User: The binder covers a surface of helices, strands and loops on the Activator of Hsp90 ATPase homologue 1/2-like C-terminal domain-containing protein from Candidatus Heimdallarchaeota archaeon LC_3.

The target sequence is MYEMIQEITIESNINNVYDALVEEEQLTQWWTHSVKTKPVIGSTSEFGFYGGQVVFKMTVIDLKKPKSVQWECVGGLPEWVDTKLSFTLKEHENRTVLRFKHLNWKSTENLFGMVNHSWALYLKSLKDFIETGTGAPNTT

The starting minibinder, 63 residues long, is MKKRKIYRITFKHKGKTYRVAAESAEELIKKVKEIAKKNGNLDAEVYNAIAEIMFEDLRQRQQ

Co-folded model of the target and the binder:
Amino acid sequence: MYEMIQEITIESNINNVYDALVEEEQLTQWWTHSVKTKPVIGSTSEFGFYGGQVVFKMTVIDLKKPKSVQWECVGGLPEWVDTKLSFTLKEHENRTVLRFKHLNWKSTENLFGMVNHSWALYLKSLKDFIETGTGAPNTT
Amino acid sequence: MKKRKIYRITFKHKGKTYRVAAESAEELIKKVKEIAKKNGNLDAEVYNAIAEIMFEDLRQRQQ
């Protein structure tokens, strides 16, 4: 099984970063405008793209406020199914270090690289949203 | 008339090559899915085409 790992530093306290990861209205400001989610373990979150032509369905599997959020991918693109998203946070000198993993991939030969690059762009969107109030979510 | 950006994708499905165009990424994905469903189930090549459309659209928004 394979994983991608990225790490960014966000100039904000850990609680602000955690809230941006779990609050529906905040998720729409950095990830995609079409979000349905509840911060409840076992609930299914939906992240929609392109008028619902692609909808990623993800089960919340971990909520350890303010340090950890995880989803298991259960629908969307076939290679996504059974993969997991992991956001872990550590506070360091009024900054938050966010470590992102997209783990449990069966192959790196197909979508893995494009998804890895896409995460770099969305994690920058998250950082920009928290630090400036303006992210770059998918708006279609 | 208004100038519109044209999105294009070339993909294979069940041994045939398709060249598809649309005025948006959403419309292009819809057309790709419609072609695939008419000729069978969505397969890995079709899902790869959908992902490629998504990635290219995201990349272009960075410019």

How do they meet?

Model: The binder's first helix lies against target Y50 and Q53. Its second helix reaches a broader, largely hydrophobic area that includes target F49, F56, L111, M114, L121 and Y122. All structures and outcomes here are computational predictions, and none is an experimental measurement.

User: Take the starting design as the reference. What does R61S do to the binder?

Model: Predicted affinity is essentially unchanged. Binder R61, in the second helix, hydrogen bonds to the backbone of target P137, while the short serine has no lasting contact. That bond appears dispensable, and the reference stays.

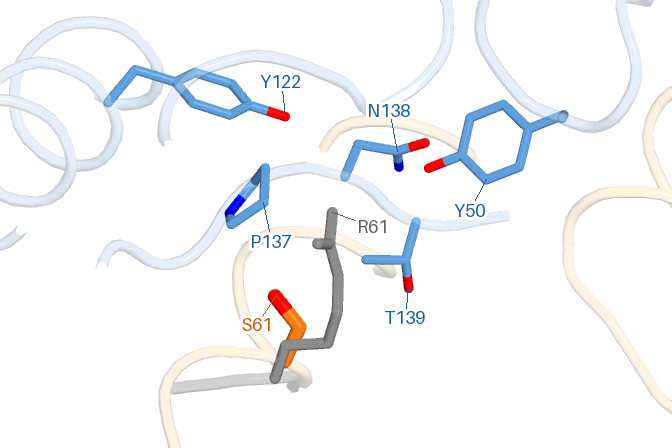
Binder edit R61S near target Y50, Y122, P137 and N138, with the old side chain gray, the new one orange and target residues blue. Each close-up shows one of several predicted models, with close polar atoms joined by dashes; the description keeps to bonds found in a majority of the models.

User: And R61E, at the same position?

Model: This mutant ranks worse than the reference. Glutamate also gives up the bond to target P137, but serine loses it without penalty, so the contacts don't explain the difference. The negative charge may be unwelcome here.

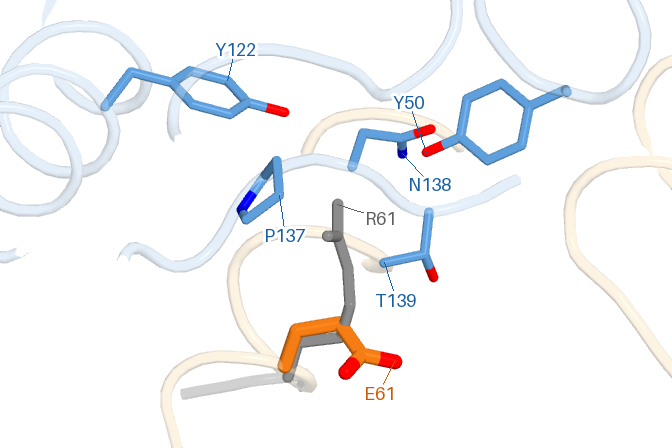
Binder edit R61E beside target Y50, Y122, P137 and N138.

User: What about M54F?

Model: It is a poorer predicted binder. Binder M54, in the second helix, nestles among target F49, Y50, V54 and F56. Phenylalanine loses target V54, and neighboring binder F55 trades target H117 for V115 and S118. A flexible methionine probably follows this pocket's shape better than a rigid ring.

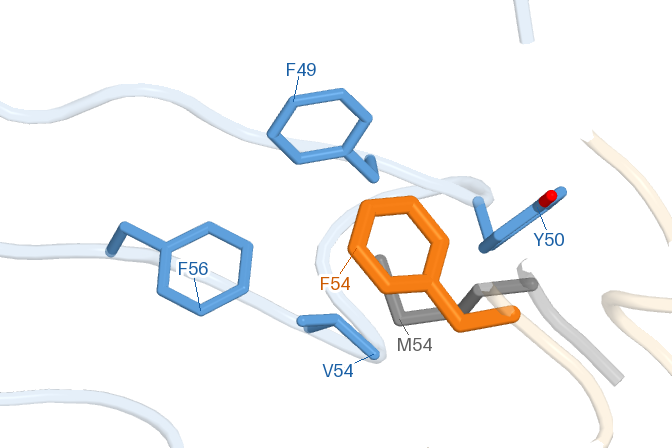
Binder edit M54F among target F49, Y50, V54 and F56.

User: How does K33R fare?

Model: It ranks about level with the reference. Binder K33, in the first helix, hydrogen bonds to both the backbone and side chain of target Q53. Arginine keeps the backbone bond and rests against the residue. The backbones of binder E26 and K30 gain bonds to Q53, while K30 loses its packing there. Either long, basic side chain seems to serve, and lysine is retained.

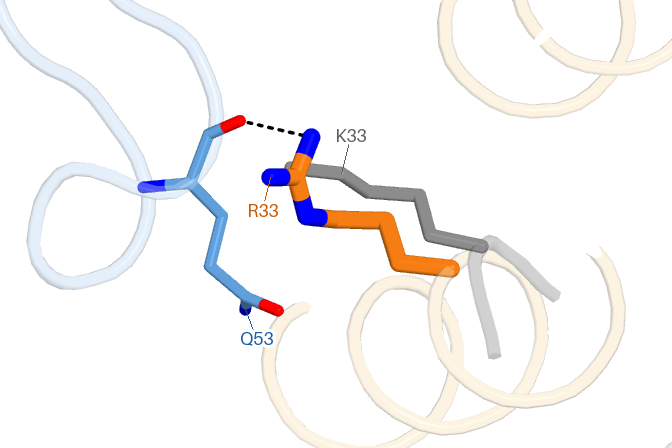
Binder edit K33R next to target Q53.

User: What happens with L58A?

Model: Predicted affinity decreases. Binder L58, in the second helix, fits against target S118, L121 and Y122, and alanine reaches only Y122. Binder F55 picks up S118, but the smaller side chain likely leaves hydrophobic space unfilled.

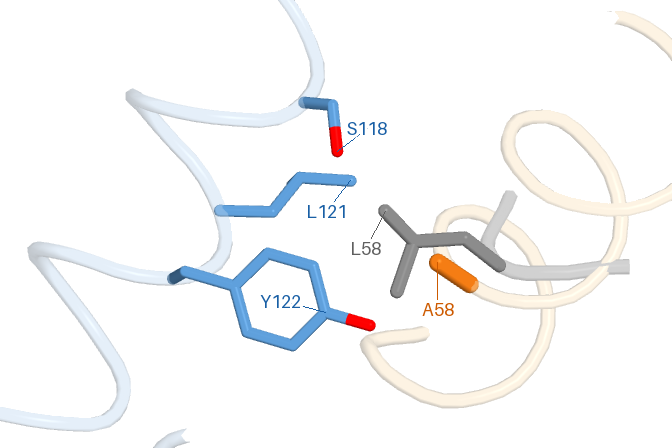
Binder edit L58A facing target S118, L121 and Y122.

User: And A51L?

Model: The mutant is inferior by the score. Binder A51, in the second helix, touches target L111, and leucine extends to M114 and V115 as well. Binder Y47 gains target L77 and binder N48 gains L111, but binder F55 loses M114. The added bulk may crowd F55, a reminder that more contacts need not mean a better fit.

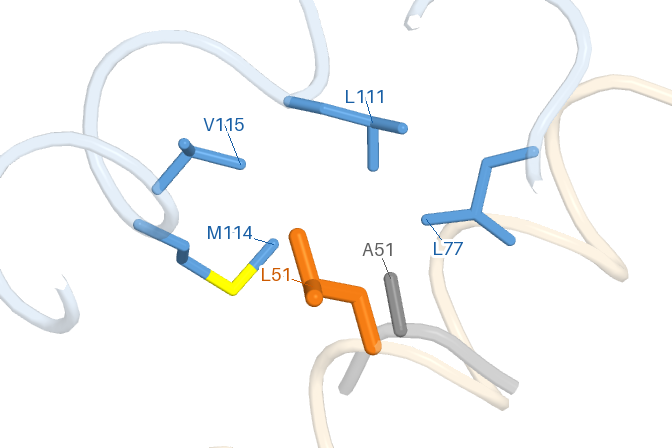
Binder edit A51L with target L77, L111, M114 and V115.

User: What does Y47W do?

Model: The predicted effect is neutral. Binder Y47, in the second helix, leans on target P78, and the larger tryptophan also covers L77. Aromatic rings commonly pair with proline, and either seems adequate here, so tyrosine stays.

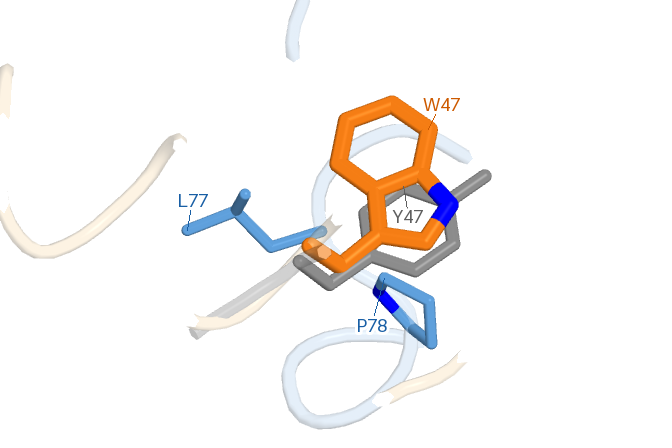
Binder edit Y47W against target L77 and P78.

User: How about the charge reversal E26K?

Model: The ranking hardly moves. Both glutamate and lysine lie against target Y50 from the binder's first helix. The contact presumably depends on the side chain's carbon stem more than its charged tip. The edit is not kept.

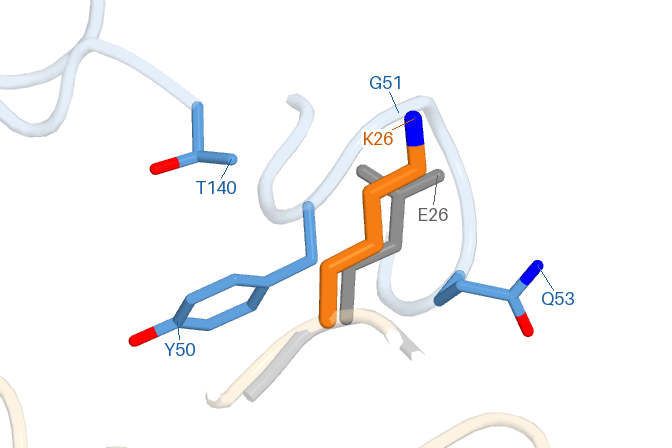
Binder edit E26K near target Y50, G51 and Q53.

User: What comes of L58F?

Model: The predicted effect is negative. The ring keeps target S118 and L121 and adds M114 and H117, but leaves Y122. Binder I29 gains target V54, while binder M54 loses target F49 and binder Q62 loses L121. Together with the alanine result, this suggests a space suited to leucine's size and shape.

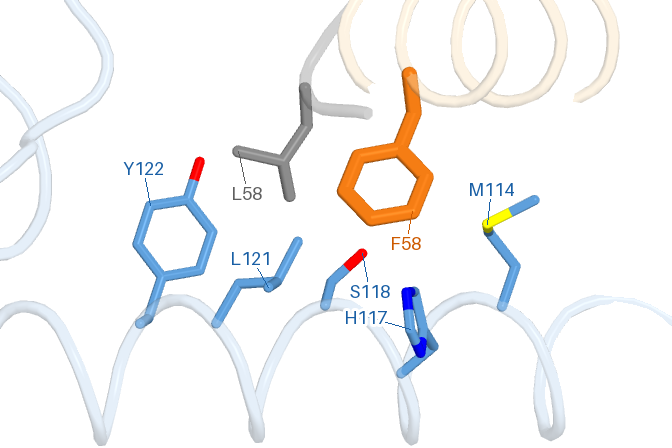
Binder edit L58F with target M114, H117, S118, L121 and Y122.

User: And N48Y?

Model: Predicted affinity increases, and this mutant becomes the reference. Binder N48, in the second helix, hydrogen bonds to target N110. Tyrosine gives up that bond and spreads over N110, L111 and M114. Covering this partly hydrophobic patch is probably worth more than the polar link it replaces.

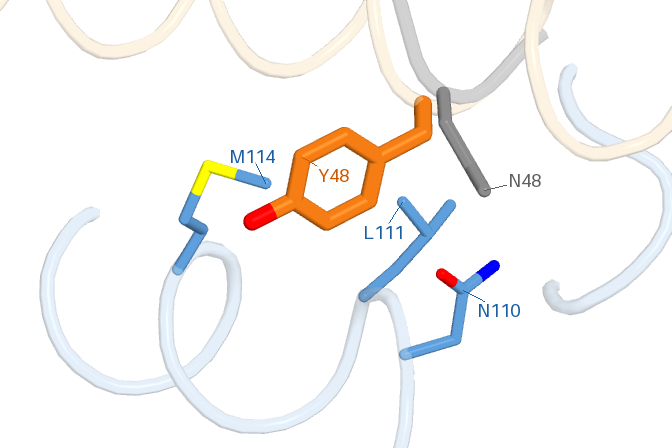
Binder edit N48Y beside target N110, L111 and M114.

User: With Y48 in place, what does Q62N do?

Model: It is superior by the score, so the reference now carries both N48Y and Q62N. At the end of the binder's second helix, glutamine and the shorter asparagine each touch target L121. The contacts offer no clear reason for the gain.

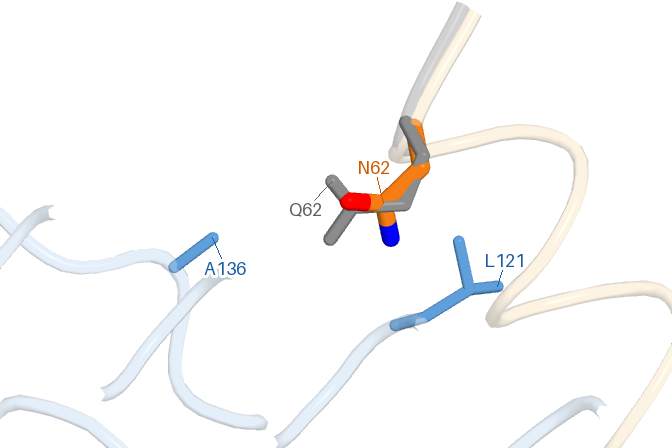
Binder edit Q62N near target L121 and A136.

User: How does R61Q compare with that reference?

Model: It ranks worse. In this reference binder R61 only grazes target Y50, Y122, P137 and N138, and glutamine holds no consistent contact. Glutamine is uncharged, so charge alone cannot account for both this and the glutamate result. Why serine is tolerated, albeit in the earlier reference, remains unclear.

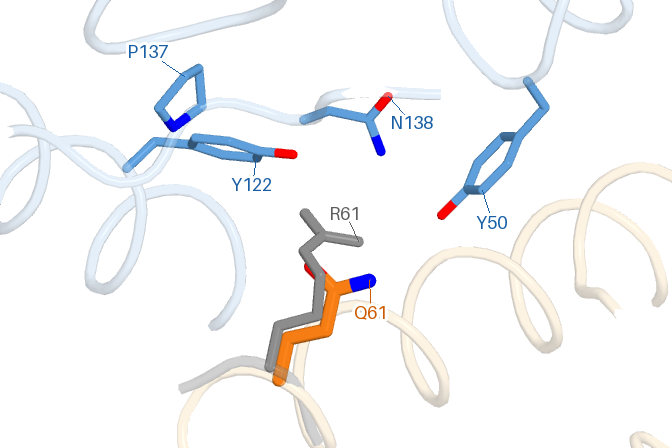
Binder edit R61Q with target Y50, Y122, P137 and N138.

User: What about E23R?

Model: Predicted affinity stays about the same. This position lies in a binder loop, and neither side chain engages the target steadily, which likely explains why reversing the charge matters so little. Glutamate remains.

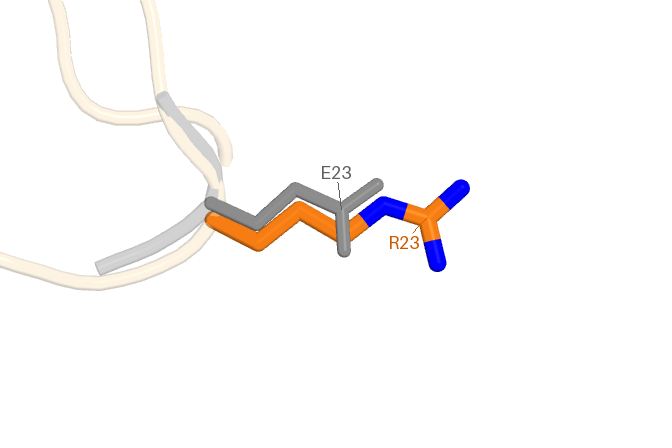
Binder edit E23R, with no target residue close enough to draw.

User: And K5R?

Model: It is a comparable predicted binder, and the reference is unchanged. The edit swaps one positive side chain for another in a binder loop, with neither settling on the target.

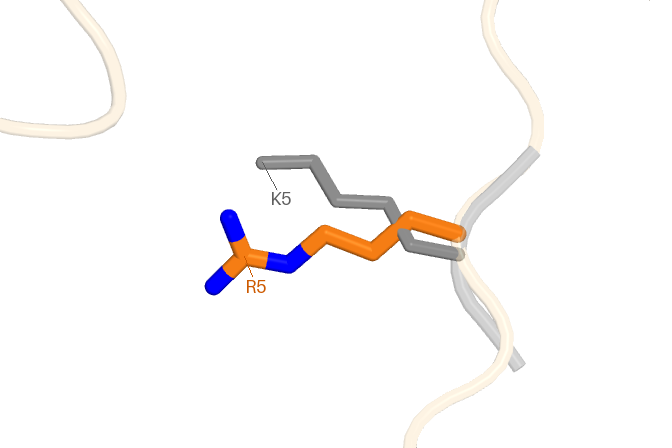
Binder edit K5R, with no target residue in range.

User: What does L58Y do?

Model: The mutant is a poorer predicted binder. Tyrosine keeps target L121 and Y122, loses S118, and reaches A136 and N138, hydrogen bonding to the A136 backbone. Binder F55 gains S118, and the backbone of binder M54 bonds to target Y50. Binder R59 gains L121 while binder N62 loses it. As with phenylalanine, the ring seems to rearrange a site that leucine already fits, and the new bonds do not compensate.

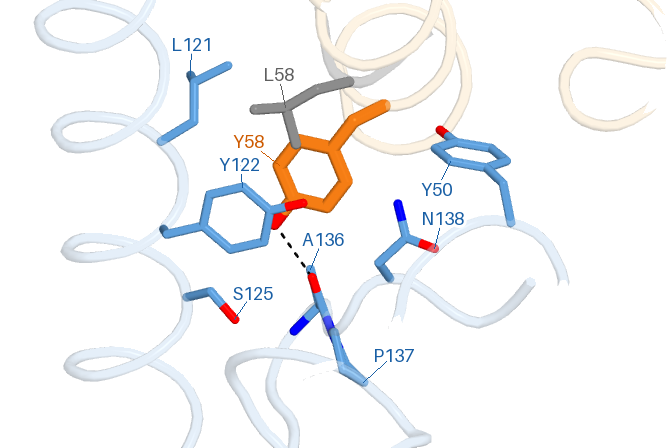
Binder edit L58Y among target Y50, L121, Y122, A136 and N138.

User: How does K2S fare?

Model: It ranks alongside the reference and is not carried forward. Neither lysine nor serine makes a stable target contact from this loop at the binder's N-terminus, so the lost charge appears unimportant.

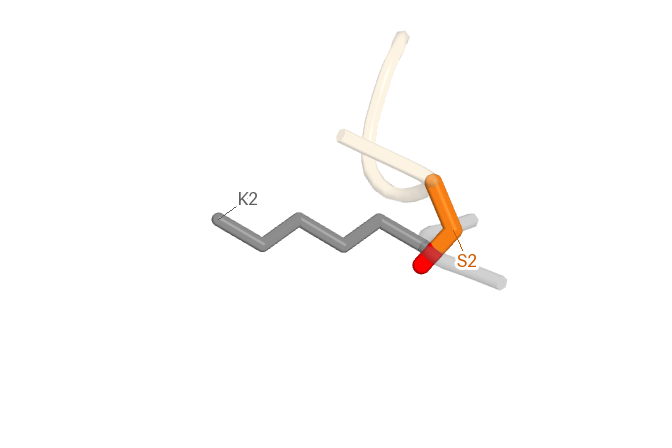
Binder edit K2S, with no target residue near enough to show.

User: Which design is best overall?

Model: The one carrying N48Y and Q62N, which ranks better than the start and has a confidently predicted interface.

Its sequence is MKKRKIYRITFKHKGKTYRVAAESAEELIKKVKEIAKKNGNLDAEVYYAIAEIMFEDLRQRNQ

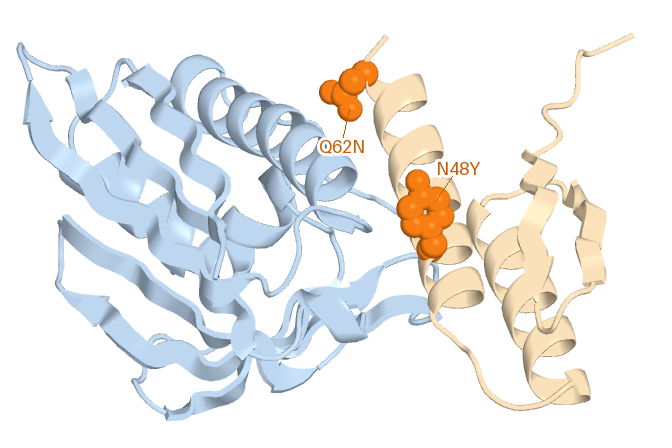
The whole final complex, with the target pale blue, the binder pale orange and the side chains that differ from the start as orange spheres.

User: What does this target want from a binder?

Model: The predictions favor a closely fitted hydrophobic face on the binder's second helix. That means flexible methionine at 54 for target F49, Y50, V54 and F56, leucine at 58 for target S118, L121 and Y122, and small alanine at 51 against target L111. Binder F55 covers target M114 and H117, though no edit tests it directly.

Rings are favored farther along that face, with tyrosine at binder 48 over target N110, L111 and M114, and tyrosine or tryptophan at 47 by target P78. Asparagine is preferred to glutamine at binder 62. Polar contacts come from binder D57, also untested, to target Y50, and from lysine or arginine at binder 33 to target Q53. Binder position 26 accepts either charge, and the edits at loop positions 2, 5 and 23 make little difference.

The predictions argue against leucine at binder 51, phenylalanine at 54, alanine or the tested rings at 58, and glutamate or glutamine at 61. At the center of this interface, they favor matching the available space over adding bulk.